Student: The target is TsaE, a tRNA threonylcarbamoyladenosine biosynthesis protein from Actinomycetota.

Target sequence: MSANGMVLTLKTLSEEQSAEVGAFLGGILEPGDVLCLEGGLGVGKTAFVRGLARGKGYKGFVTSPTFTIINQYPEIGLCHVDAYRLTCARELLEVGIEEFLCGEWVCAVEWAARVRGALPDRALEVRLTFGAGEDERLLEIAAAAGWDGRWRDIEERLCRYA

Starting minibinder: NEEGREYTMKEQDLFDIVLLESGEKAQKEYGYSYKEASAFVKFLQENRRFLVKLRDAYLAGDESVLEEVLEEFREDEERKRR

Tutor: All structures and binding effects here are computed predictions, not measurements.

Student: What do Q12E, D16E, Y32F and S38N do together?

Tutor: They are predicted to diminish binding. In the starting binder, Gln12 rests against target Arg50 and Asp16 hydrogen-bonds to the target's Ser64 backbone. The variant has no reliable docked position, and no single substitution can be blamed.

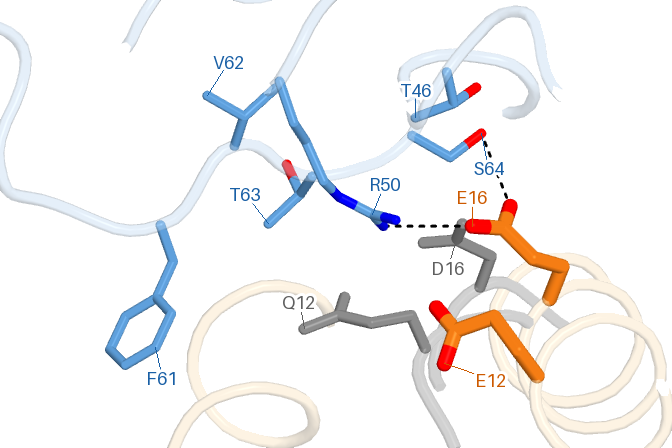
D16E and Q12E near target Arg50 and Ser64, with old side chains gray, new ones orange and target residues blue. In every panel, a dashed line is a polar contact in that particular model; some don't hold up in repeat predictions, and the text doesn't count them.

Student: What about F15L?

Tutor: Predicted binding is essentially unchanged, so the baseline stays. Both side chains meet target Phe61 from helix 1, suggesting that this hydrophobic contact needs no aromatic ring.

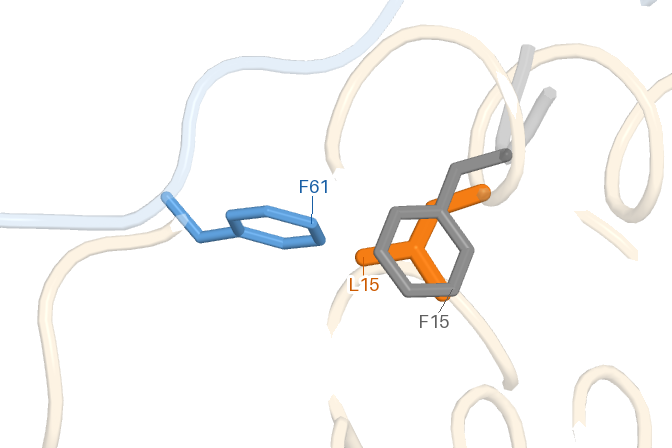
F15L beside target Phe61.

Student: And Q12H, F15Y, L20E and R48Q?

Tutor: Predicted affinity falls. The original residues touch target Arg50, Phe61, Thr66 and Phe67, whereas the variant cannot be placed with confidence. A charge beside Phe67 may be costly, but that effect is not isolated.

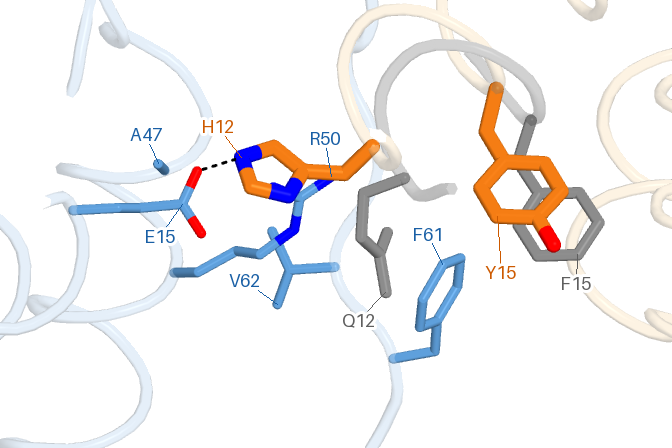
Q12H and F15Y near target Arg50 and Phe61.

Student: How does L20S fare alone?

Tutor: It comes out behind in the prediction. Binder Leu20, in helix 1, lies against target Thr66 and Phe67. With small, polar serine the docking becomes uncertain, probably because hydrophobic packing is lost.

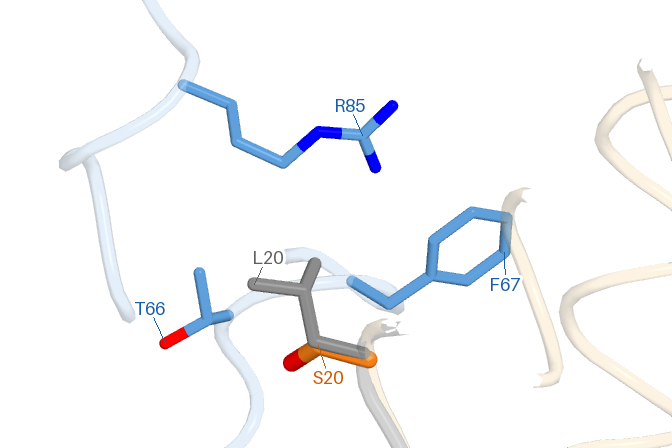
L20S overlaid on the baseline pose, near target Thr66 and Phe67.

Student: And L20I?

Tutor: Predicted binding is reduced, again without a dependable pose. Isoleucine is hydrophobic too but branches nearer the backbone, so shape seems to matter against target Thr66 and Phe67.

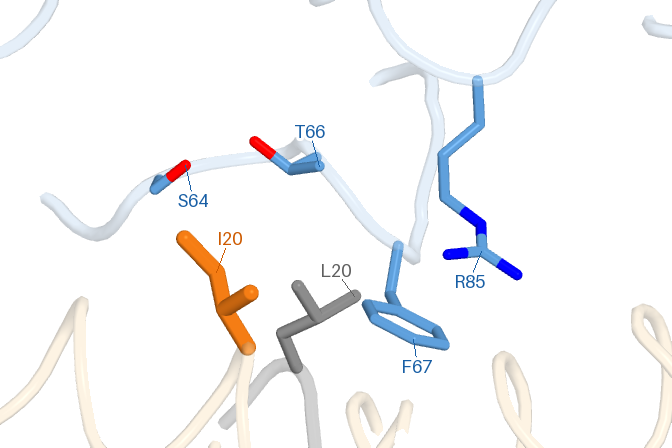
L20I near target Thr66 and Phe67.

Student: What happens with L51Y?

Tutor: It is expected to hurt. Binder Leu51 contacts target Phe61 from helix 3, and tyrosine leaves the binding mode unresolved. Its larger, hydroxyl-bearing ring may fit poorly.

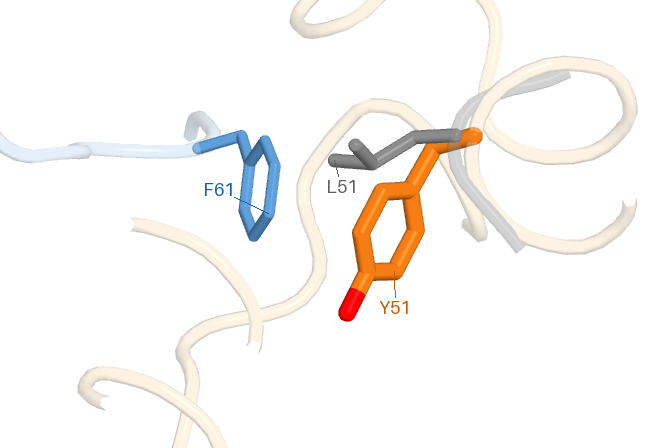
L51Y overlaid on the baseline pose, beside target Phe61.

Student: What about M9E?

Tutor: Predicted affinity rises, making this the baseline. Binder Met9, in helix 1, touches target Glu15. Glutamate keeps that contact, reaches target Ala47 and forms a salt bridge with target Arg50, which plausibly outweighs repulsion from Glu15.

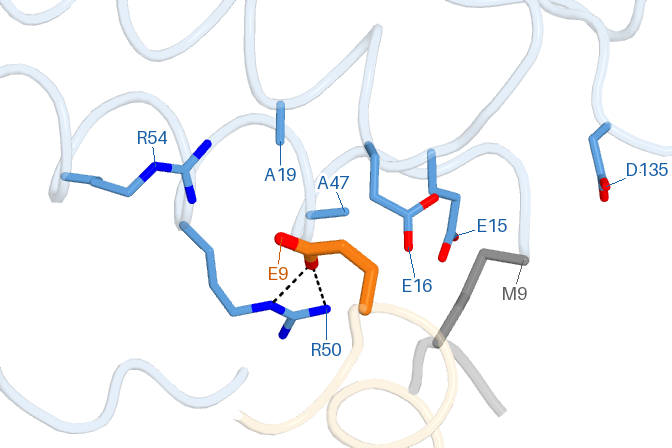
M9E among target Glu15, Ala47 and Arg50.

Student: How about T8S, E24D, S38A and A57G?

Tutor: Together they are predicted to diminish binding. Binder position 24 trades packing against target Phe67 for a salt bridge to target Arg85, while Ala38 makes fuller contact with Phe67. Positions 8 and 57 make no lasting contact. The trade may be unfavorable, or glycine may loosen helix 3.

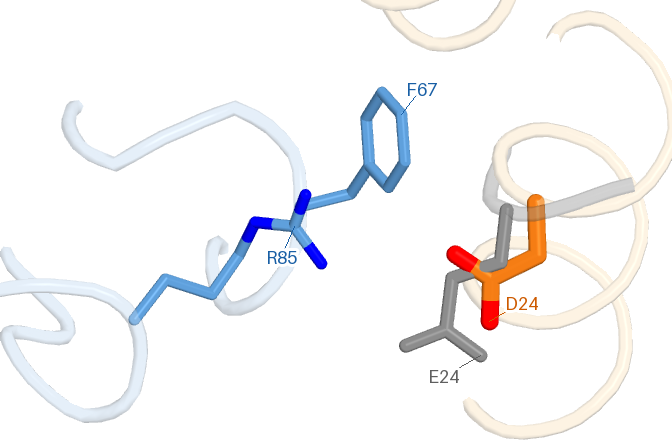
E24D near target Phe67 and Arg85.

Student: And E9R, Q12I, L20Q and K42L?

Tutor: Predicted affinity falls sharply, and no convincing complex emerges. Arginine replaces the acid paired with target Arg50, and glutamine replaces the leucine against target Phe67. Either could contribute, as could the other substitutions.

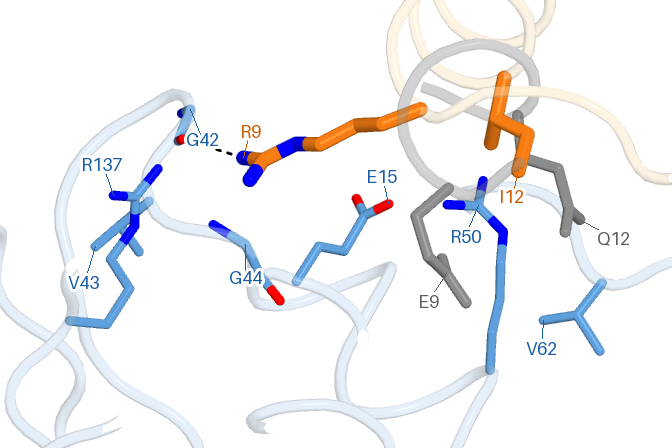
E9R and Q12I near target Glu15 and Arg50.

Student: What does E9F do?

Tutor: It comes out far behind in the prediction. Phenylalanine touches target Glu16, Ala19, Ala47 and Arg50 but cannot form the salt bridge. Charge pairing appears more valuable here than bulk.

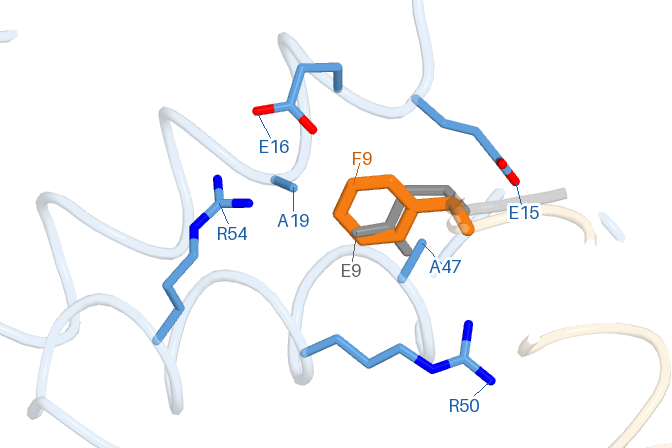
E9F among target Glu16, Ala19, Ala47 and Arg50.

Student: What about D13K, F15D, Q27R and S38A?

Tutor: Predicted binding is greatly reduced, with no trustworthy pose. Binder Asp13 pairs with target Arg50 in the baseline, so lysine could repel it. Aspartate at 15 also removes a hydrophobic partner for target Phe61. Their effects cannot be separated.

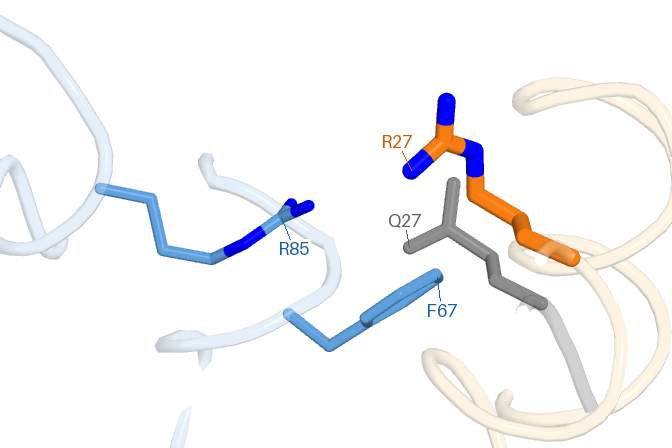
Q27R near target Phe67 and Arg85.

Student: And E9A, L19I, L20F and L51V?

Tutor: This set is expected to hurt. The replacements at 19, 20 and 51 keep their target partners, but Ala9 loses target Ala47 and the Arg50 salt bridge. That loss is a plausible cause, though not an isolated one.

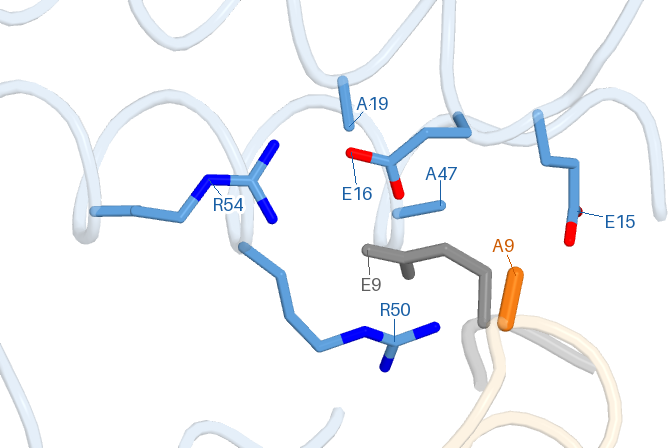
E9A near target Glu15, Ala47 and Arg50.

Student: How does R48V fare?

Tutor: It comes out about level in the prediction and is not kept. Valine, like arginine, contacts target Phe61 from helix 3, so the positive charge seems dispensable.

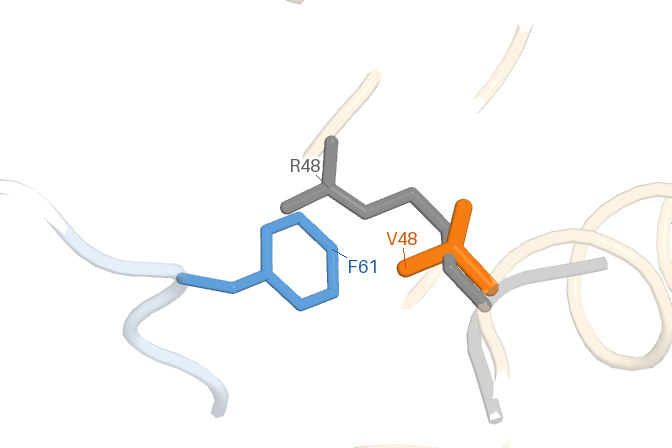
R48V beside target Phe61.

Student: And R48A?

Tutor: Predicted affinity falls. Alanine hardly reaches target Phe61, although binder Tyr7 now meets that ring. Position 48 apparently needs more nonpolar surface than a methyl group offers.

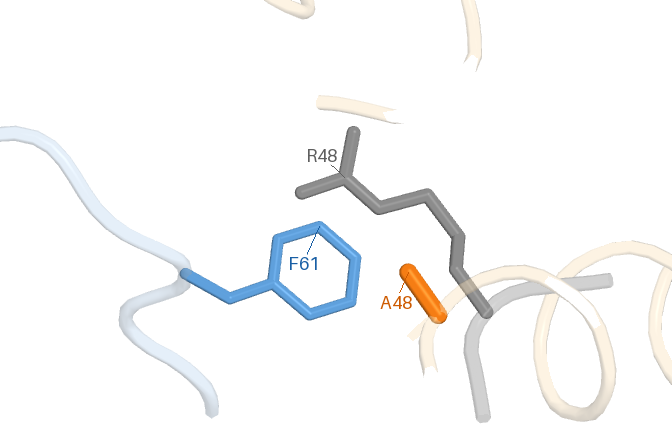
R48A beside target Phe61.

Student: What does Q12Y do?

Tutor: It is predicted to boost binding and joins M9E in the baseline. Tyrosine keeps glutamine's contact with target Arg50 and adds Phe61 and Thr63, while binder Tyr7 also settles against Phe61. The broader packing seems to offset losing binder Asp13's salt bridge to Arg50 and binder Asp16's contact with Thr63.

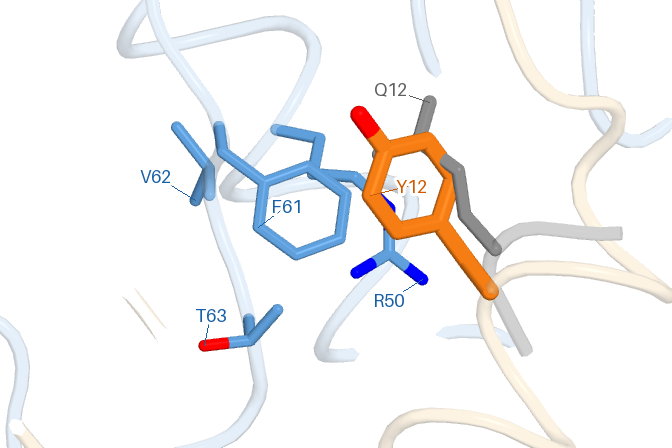
Q12Y among target Arg50, Phe61 and Thr63.

Student: How about Y7M, E9D, D13H and F15M?

Tutor: Predicted binding is much reduced. Binder Asp9 stays near the like-charged target Glu15 but loses Ala47 and Arg50, perhaps because it is shorter than glutamate. Binder Met7 retains contact with target Phe61, whereas Met15 does not hold it. Several losses may add up.

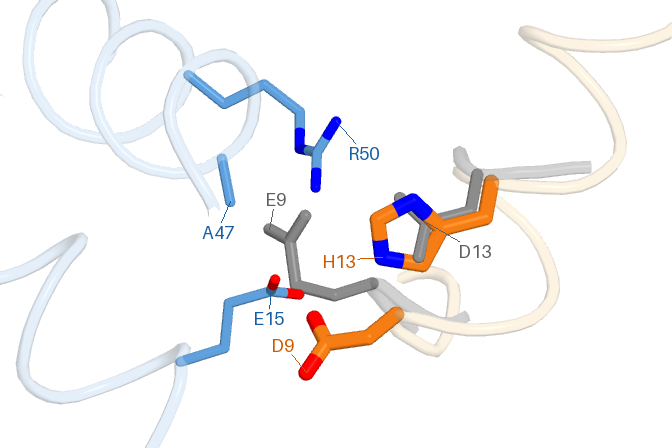
E9D and D13H near target Glu15, Ala47 and Arg50.

Student: And I17R, Q27E, S38A and L54V?

Tutor: Predicted binding is improved, and all four are kept. Position 27, in helix 1, exchanges contact with target Phe67 for a salt bridge to target Arg85. Positions 17 and 54 still lack steady contacts, and 38 still only grazes target Phe67 and Thr68. The bridge is a reasonable explanation, but Q27E is never tried alone.

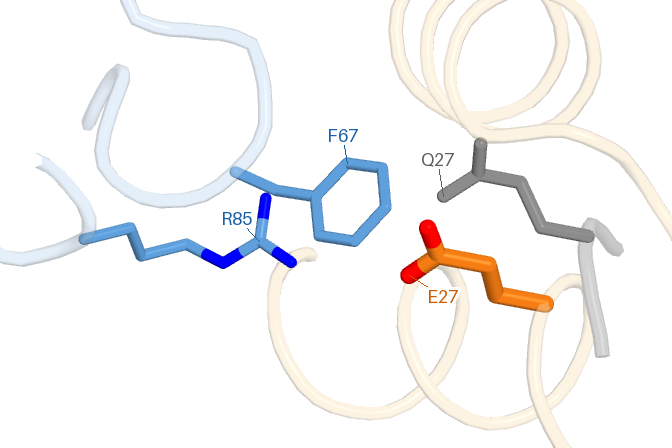
Q27E near target Phe67 and Arg85.

Student: Which design is best overall?

Tutor: That variant, carrying M9E, Q12Y, I17R, Q27E, S38A and L54V. It comes out far ahead of the start in the prediction, with a confidently modelled interface.

Final sequence: NEEGREYTEKEYDLFDRVLLESGEKAEKEYGYSYKEAAAFVKFLQENRRFLVKVRDAYLAGDESVLEEVLEEFREDEERKRR

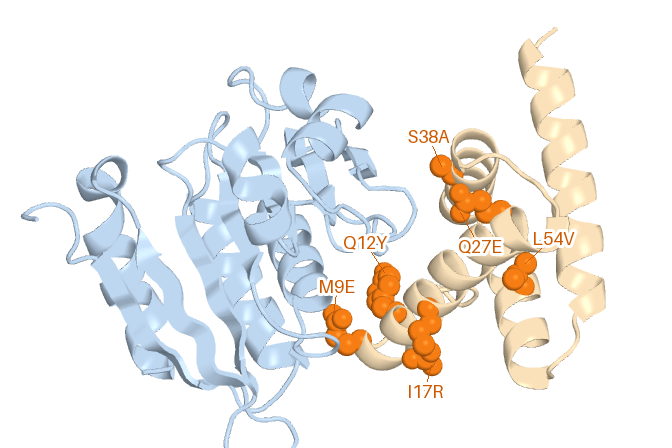
The final complex, with the target pale blue, the binder pale orange and side chains that differ from the start as orange spheres.

Student: What does this target want from a binder?

Tutor: The predictions favor acids facing its arginines and close packing around its loop phenylalanines. Target Arg50 pairs with binder Glu9, Asp13 and Asp16 in the final model, with the clearest evidence for glutamate at 9. Target Arg85 pairs with binder Glu27, whose own contribution is less certain.

Around target Phe61, they favor tyrosine at binder position 12, phenylalanine or leucine at 15, arginine or valine at 48, and leucine at 51, with Tyr7 alongside. Target Phe67 is covered by binder Leu20, Glu24, Tyr34, Ala37 and Val41. Binder Asp16, Tyr34 and Gln45 add hydrogen bonds along the same target loop, though none is varied alone.

Single substitutions argue against phenylalanine at 9, serine or isoleucine at 20, alanine at 48 and tyrosine at 51. Combined variants suggest, less firmly, avoiding positive charges facing target Arg50, shorter side chains at binder position 9, and acids at 15 or 20.